Mutating a nanobody against a Microbispora EF-Tu C-terminal domain protein

The starting design is a 124-residue nanobody that sits against the target with all three CDR loops and part of its framework. The target is a translation elongation factor EFTu/EF1A C-terminal domain-containing protein from Microbispora, possibly just one domain of it. All structures here, and every gain, loss or tie, are computational estimates rather than measurements.

Target sequence: MVAMTVRAKALITLYPPDKGGLTHELPFRTQSLVICAHTAREGRELDRPFQAAITADDEEPLVPGERLHVVTIATNDDDAADYLRPGLRFRLWCGHDVGNGIVSRRVI

Starting nanobody: QVQLQESGGGLVQAGGSLRLSCAASEHLFSLLFNGWFRQAPGKEREFVAAISWSSGRTYYADSVKGRFTISRDNAKRTQYLQMSSLKPEDTAVYYCAAFDLRGPISGGPEQVYWGQGTQVTVSS

A model of the two together, with the target as the first chain:
């Protein structure tokens, strides 16, 4: 059985290089990033990392800086659905933190 | 005490137009992005549009591109969503939002602020 894929629409920003972000664009279809779902519970901040592919809806490169990118996130991590709910924040990581985002909605 | 306040919702026929307004406190109006989300009955809240104050760049969900236009009036600390060619599927509660995605999440409070919502109903 193939499709245990969890999909969501999200808004992301990649940090500018002078704030620790990438010094180059990512392709509009970026196959492997770690998403660290961010949550707070009883005054503690908790992370749940999972690997995902990210595709820009406008098929333009993902550019470091103050630009907002509307993207689709796809992952085979079964638990990700609990962490990809509308309004939740997350970090993007590929060897270091490179950006953050907000989940817009799930894709069914 | 209200930091984001929507207005301009109502009932409109399909094909019609409506302009939503969102007045914001100075603090929230200065966040990098101001925008709109919407929530139809029985569905999850979804992104509609956003505008960056630093660049003026606008962003739209695919479902509204070409029909909706977001803008800002800095003197009034107000953003507007001009909705045209409205369809029944645009029926929803529309929430204005202010948010800032610069820098890491850790070490700070939640940076997404929501208004109370305004109902838009599009009849056929």
């Amino acid at each position: 059985m193939v499709a245990m894929t969890v999909r969501a629409k999200a808004l992301i920003t990649l940090y500018p290089p002078d704030k620790g972000g990438l010094t180059h664009e990512l392709p509009f279809r970026t196959q492997s990033l770690v998403i660290c779902a961010h949550t707070a519970r009883e005054g503690r901040e908790l992370d749940r990392p999972f690997q995902a592919a990210i595709t820009a809806d406008d098929e333009e490169p993902l550019v470091p800086g103050e630009r907002l990118h509307v993207v689709t996130i796809a992952t085979n991590d079964d638990d990700a659905a609990d962490y990809l709910r509308p309004g939740l924040r997350f970090r993007l990581w590929c060897g270091h933190d490179v950006g953050n985002g907000i989940v817009s909605r799930r894709v069914i | 005490q209200v930091q984001l306040q929507e207005s301009g919702g109502g009932l409109v026929q399909a094909g019609g137009s409506l302009r939503l307004s969102c007045a914001a406190s100075e603090h929230l109006f200065s966040l990098l992005f101001n925008g709109w989300f919407r929530q139809a009955p029985g569905k999850e809240r979804e992104f509609v549009a956003a505008i960056s104050w630093s660049s003026g760049r606008t962003y739209y969900a695919d479902s509204v591109k070409g029909r909706f236009t977001i803008s800002r009036d800095n003197a009034k600390r107000t953003q507007y969503l001009q909705m045209s060619s409205l369809k029944p599927e645009d029926t929803a509660v529309y929430y204005c939002a202010a948010f800032d995605l610069r820098g890491p999440i850790s070490g700070g409070p939640e940076q997404v602020y929501w208004g109370q919502g305004t109902q838009v109903t599009v009849s056929s």

Numbering is sequential along each chain, with no antibody scheme. CDR1 and CDR2 lie along the target loop carrying E66, R67 and L68. CDR3 covers target strand residues including L11, T13, R89, N100 and I102, while framework E44 and E46 form salt bridges with target R106 and R105. Mutations are always in the binder, and each candidate is built on and compared with the baseline, the best design so far.

The first candidate combines S54N, Y59I and R102K, and the predicted result is a large loss in binding. In the baseline, S54 hydrogen-bonds to target E66, R102 forms a salt bridge with it, and Y59 hydrogen-bonds to the backbone of target L68. The variant cannot be placed on the target with confidence, so there are no new contacts to explain the loss.

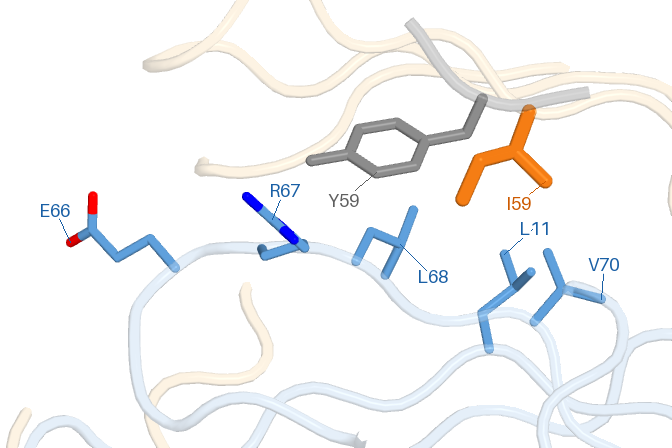
Y59I beside target L11, E66, R67, L68 and V70, with the old side chain gray, the new one orange and target residues blue. These views use one predicted model apiece and draw its polar contacts as dashes; the discussion ignores those that don't recur across predictions.

After F33N, R57H and E110N, predicted affinity is lower. In CDR1, N33 still touches target L68, but a small amide is probably a poorer partner for leucine than a phenyl ring. H57 leaves target R67, and N110 settles against target R89. The framework salt bridge to target R105 also goes, and no single mutation can be blamed.

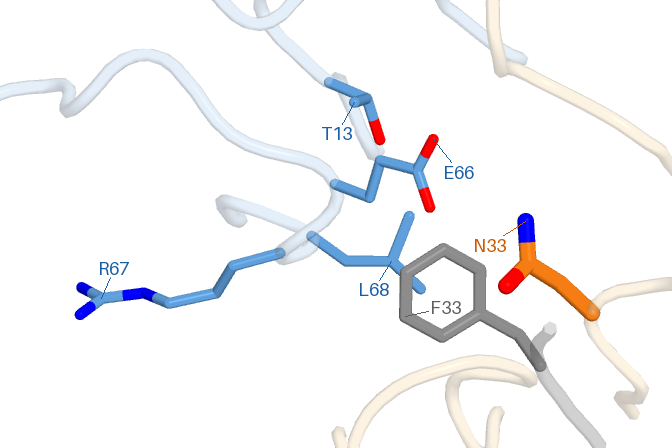
F33N with target T13, E66, R67 and L68.

With F99Y and R102L, both in CDR3, the nanobody is predicted to be a better binder. The pose shifts. F99 lay against target L11, L68 and I102, whereas Y99 lies against R89, N100 and I102 and hydrogen-bonds to N100. L102 gives up the salt bridge to target E66 but stays beside it and adds contact with Y15. A new polar bond and leucine packing on an aromatic ring may together outweigh the lost charge pair. Both mutations enter the baseline.

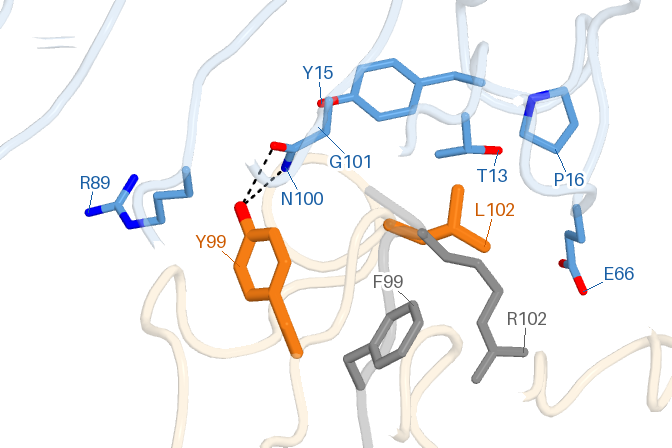
F99Y and R102L among target T13, Y15, P16, E66, R89, N100 and G101.

For R57S with G107M, the modelled interface binds much worse. S57 removes a positive charge near target R67 but finds no lasting contact, and M107 only grazes target R89 from a CDR3 position that had no partner. The pose moves, taking binder L32 off target T13 and L68, and binder F33 off I102. That rearrangement may matter more than either side chain's own contacts.

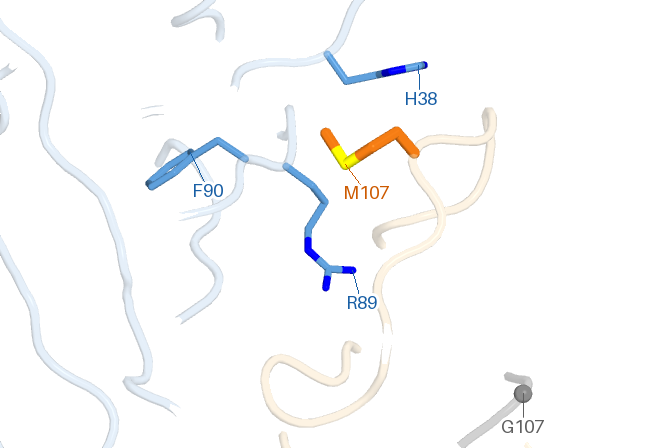
G107M near target H38, R89 and F90, with the old binder laid onto the new pose.

S52N alone is predicted to be unfavorable. The CDR2 serine rests against target L68, while asparagine instead hydrogen-bonds to the backbone of target E66. Binder S54 loses its own bond to that backbone, and binder L32 loses target T13 and L68. The larger residue seems to gain its bond at its neighbors' expense.

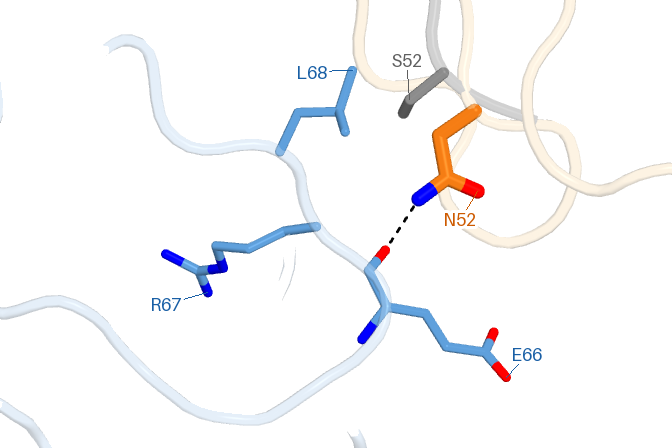
S52N beside target E66, R67 and L68.

With Y99F, G107V and E110L, affinity is expected to fall sharply. F99 has no hydroxyl to offer target N100 and returns to L11 and L68 as the pose shifts. E110 had a salt bridge and a backbone hydrogen bond with target R89, but neither L110 nor V107 holds a contact here. Losing polar links at both 99 and 110 plausibly loosens CDR3.

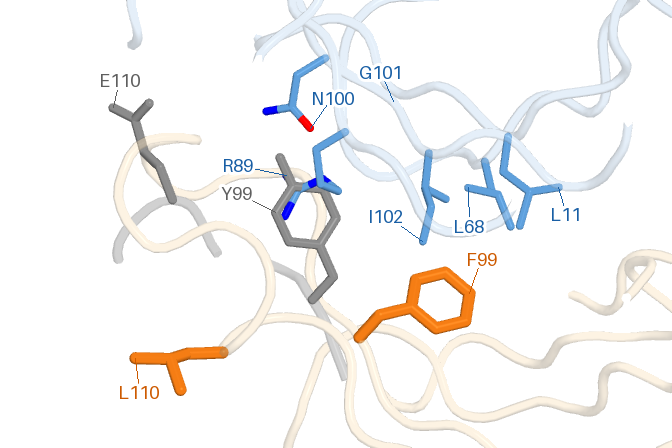
Y99F and E110L with target L11, L68, R89, N100, G101 and I102.

Pairing R57S with I105V gives a large predicted loss. S57 again has no stable partner. In CDR3, I105 packed against target Y15 and K19, whereas valine, one carbon smaller, only brushes Y15 and a few other residues in a shifted pose. Poorer packing is a reasonable explanation, though the mutations are not separated.

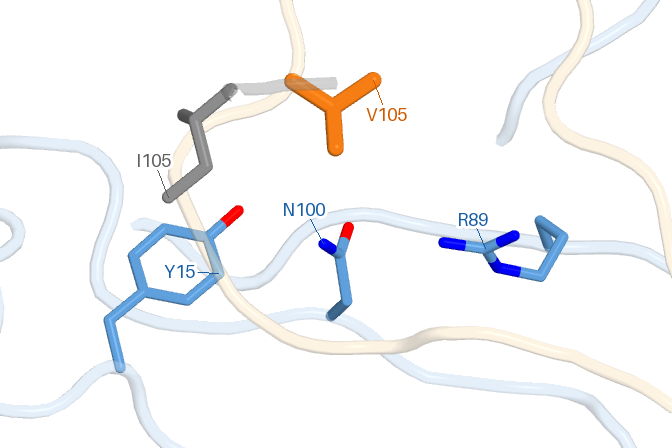
I105V near target Y15, R89 and N100, with the old binder laid onto the new pose.

After L101P and E110K, computed affinity is much lower. P101 keeps the backbone hydrogen bond to target N100 and the contact with T13, but loses leucine's packing on L68, N100 and G101. K110 keeps a backbone bond to target R89 while replacing the salt bridge with a like charge. Both changes could weaken the hold of CDR3 on the strands.

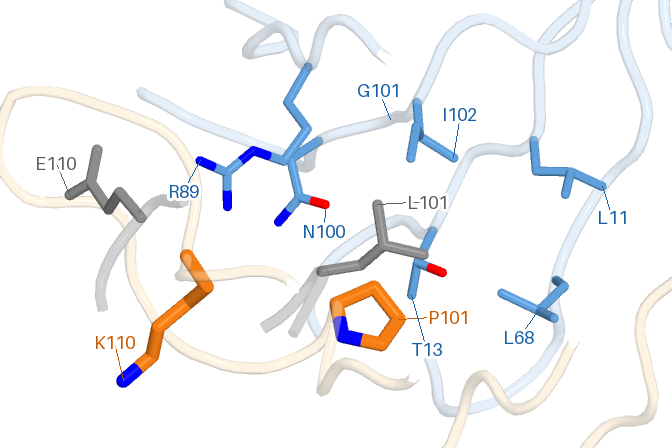
L101P and E110K among target L11, T13, L68, R89, N100, G101 and I102.

The P104Y variant is predicted to be a far worse binder. The proline rests on target N100, and the tyrosine variant yields no reliable pose. Proline may help shape CDR3, or tyrosine may be too bulky, but no new contacts are available to decide.

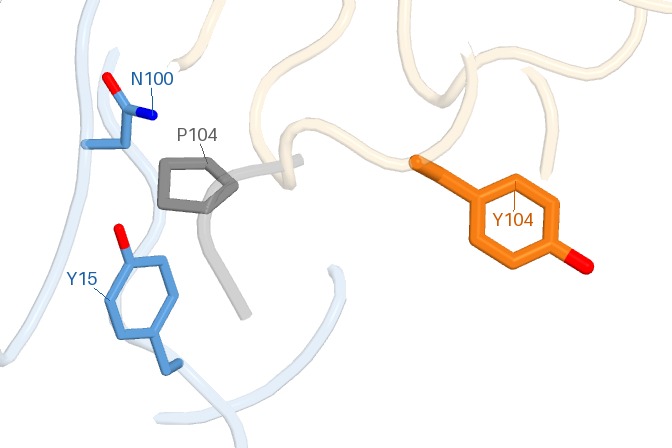
P104Y near target Y15 and N100, with the variant laid onto the earlier design's pose.

For L31S, Y59K and E110L, the modelled interface binds better. In CDR1, S31 reaches target E66 where leucine had no partner. K59 loses tyrosine's hydrogen bond but keeps the packing on target L11, L68 and V70, presumably through its long aliphatic stem. L110 trades the salt bridge for packing across target H38, R89, F90 and R91. It made no such contacts alongside Y99F and G107V, so its fit appears to depend on the rest of the design. The three mutations share the credit and join the baseline.

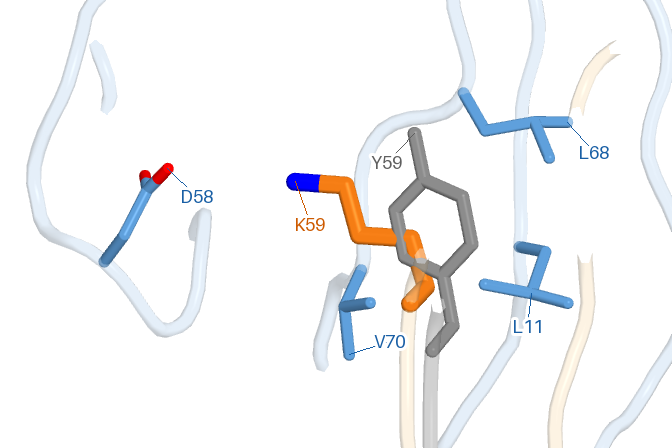
Y59K with target L11, D58, L68 and V70.

The combination of S54D, Y99F and L110F is predicted to be strongly unfavorable. D54 replaces a hydrogen bond to target E66 with a negative charge beside it, which should repel. F99 keeps target I102 but loses R89. F110 touches target R89 and N100, giving up H38, F90 and R91. The pose shifts, and any of the three could contribute.

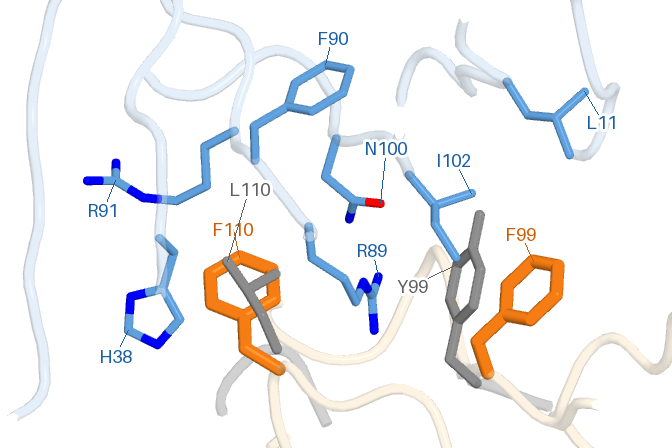
L110F and Y99F among target L11, H38, R89, F90, R91, N100 and I102.

With L102E alone, affinity is expected to decrease. Leucine packs against target Y15, K19 and E66. Glutamate gains a salt bridge to K19, but leaves Y15 and sits close to the like-charged E66. The new charge pair apparently does not cover those costs.

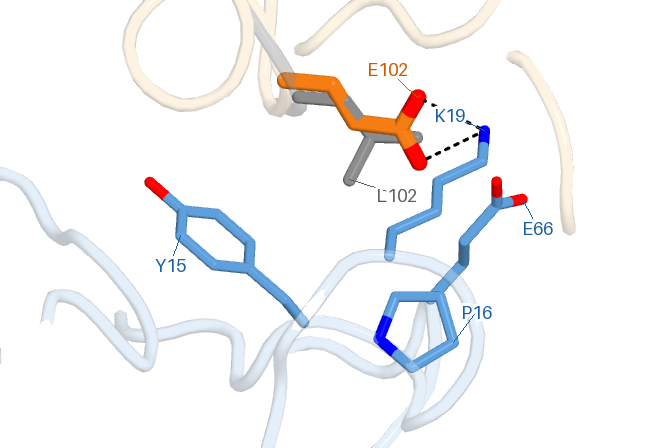
L102E with target Y15, P16, K19 and E66.

Combining K59V with L102E gives predicted parity with the baseline. V59 keeps target L68 and V70 but loses L11, and E102 still faces target E66, now without the K19 salt bridge. Since L102E alone is a predicted loss, valine seems to compensate, although the contacts do not show how. Neither mutation is kept.

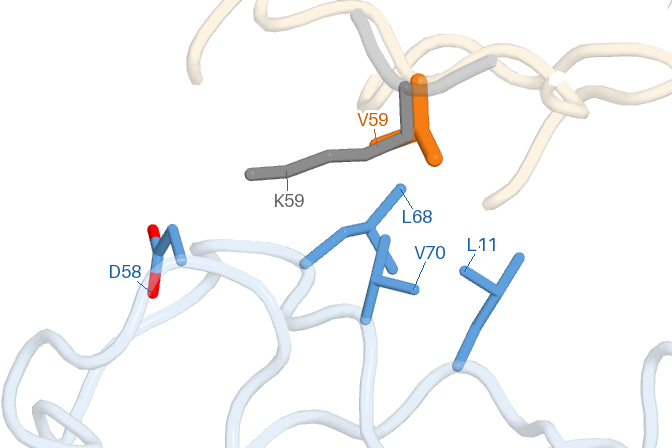
K59V with target L11, D58, L68 and V70.

After R57S alone, predicted affinity is higher. Arginine held a positive charge against target R67, whereas serine touches R67 without that repulsion and hydrogen-bonds to the backbone of target L68. Binder S31 and S55 also gain hydrogen bonds to target E66, suggesting a closer fit along this loop. The earlier losses involving R57S had other mutations and a different baseline, either of which could explain the contrast. R57S is carried forward.

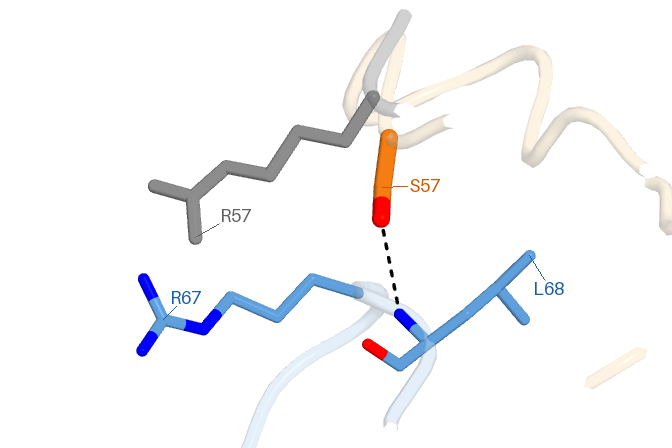
R57S beside target R67 and L68.

With Y99S and L101I, the nanobody is predicted to be a much worse binder. S99 hydrogen-bonds to target R89 but loses the ring's packing on R89 and I102. I101 loses the backbone bond to target N100 and only skims Y15 and N100. Removing a ring and adding a branch near the backbone may together unseat this part of CDR3.

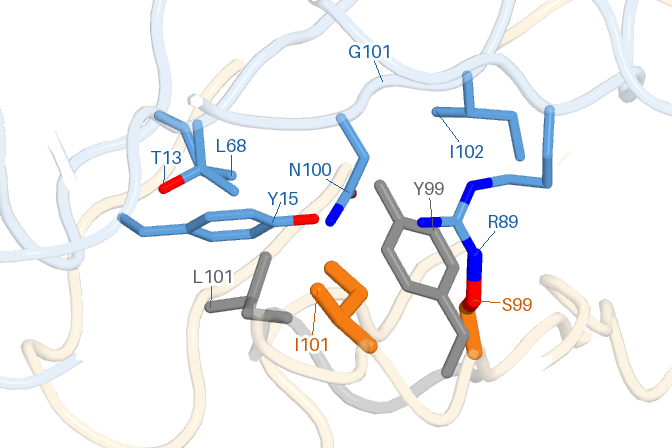
L101I and Y99S among target T13, Y15, L68, R89, N100, G101 and I102.

For S30R, the modelled interface binds about the same. Neither serine nor arginine at this CDR1 position keeps a contact with the target, which probably explains the tie. The baseline stays.

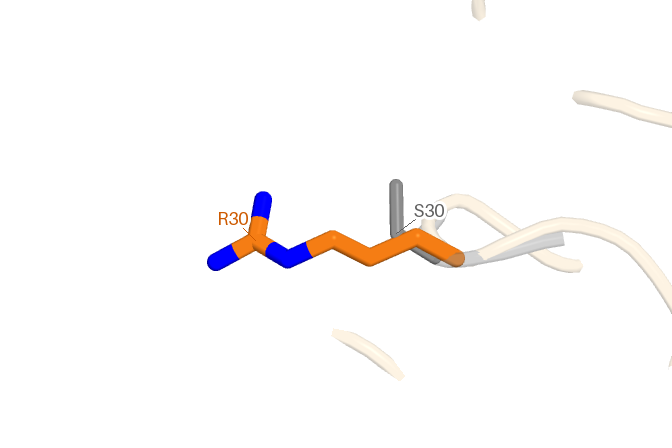
S30R, with no target residue close enough to be drawn.

L102Y with G107L is predicted to be unfavorable. Y102 keeps leucine's partners, adds target P16 and hydrogen-bonds to E66. L107 makes only glancing contact with target H38 and E45, and binder I105 loses target K19. The richer contacts at 102 do not explain the loss. Replacing the flexible glycine might, but that mutation is not isolated.

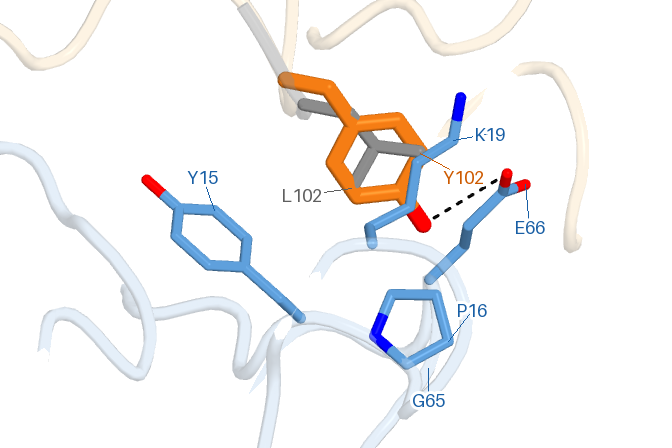
L102Y with target Y15, P16, K19, G65 and E66.

With L102M, affinity is expected to stay about level. Methionine retains target Y15, K19 and E66 and adds P16, while binder L110 loses target F90. One nonpolar chain seems to serve as well as the other, and the baseline keeps leucine.

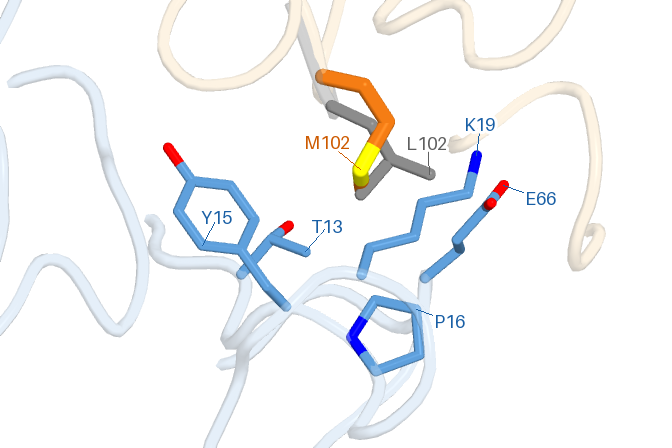
L102M with target T13, Y15, P16, K19 and E66.

Together, S54L, L110N and V112P give a large predicted loss. L54 touches target E66, but its side chain cannot hydrogen-bond to it, and binder S52, S55 and S57 also lose contacts with that loop. N110 keeps only target H38 of leucine's partners, while P112 touches target R89 as valine did. The damage appears to lie in both CDR2 and CDR3.

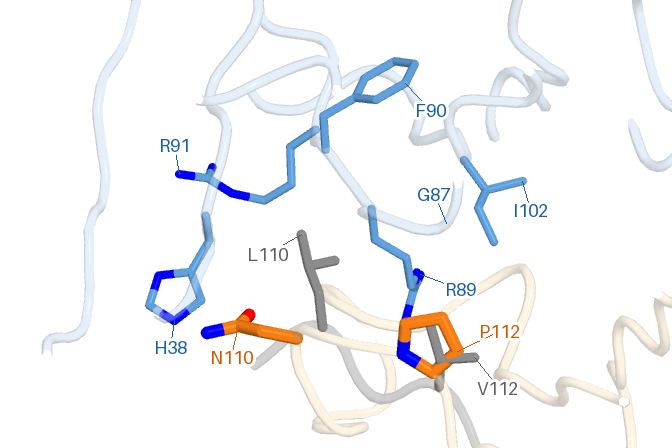
L110N and V112P with target H38, G87, R89, F90, R91 and I102.

The best design overall carries L31S, R57S, Y59K, F99Y, R102L and E110L. It is predicted to bind far better than the start, with a confidently modelled interface.

Final nanobody: QVQLQESGGGLVQAGGSLRLSCAASEHLFSSLFNGWFRQAPGKEREFVAAISWSSGSTKYADSVKGRFTISRDNAKRTQYLQMSSLKPEDTAVYYCAAYDLLGPISGGPLQVYWGQGTQVTVSS

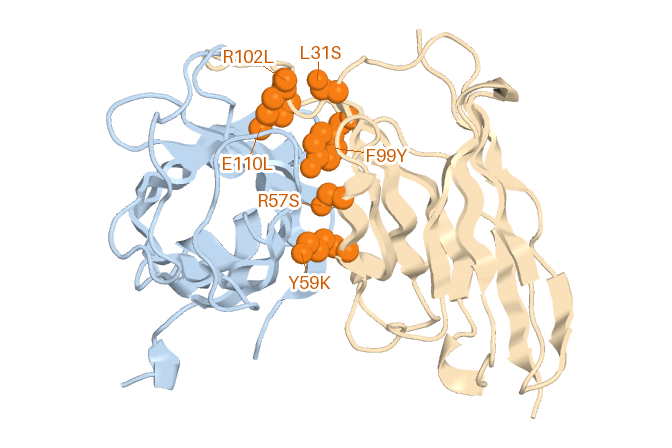
The whole final complex, with the target pale blue, the binder pale orange and side chains that differ from the start as orange spheres.

Along target E66, R67 and L68, the predictions favor small hydrogen-bonding side chains: serines at binder 31, 52, 54, 55 and 57. Binder F33 and K59 cover the neighboring hydrophobic surface around target L11 and L68, and valine also appears acceptable at 59. In the framework, F47 pairs backbone to backbone with target S104, and E44 forms a salt bridge with target R106.

In CDR3, they favor tyrosine at 99 against target R89 and I102, and leucine at 101 with its backbone bonded to target N100. Leucine or methionine at 102 and isoleucine at 105 suit target Y15 and K19, and leucine at 110 spans target H38 and R89 to R91. Several of these preferences rest on combined mutations.

The predictions argue against acids facing target E66, arginine facing target R67, asparagine at binder 52 and tyrosine at binder 104. Every candidate replacing binder G107 also fares worse, though always alongside other mutations. An added hydrogen bond or salt bridge is no assurance of a predicted gain when it costs the packing around it.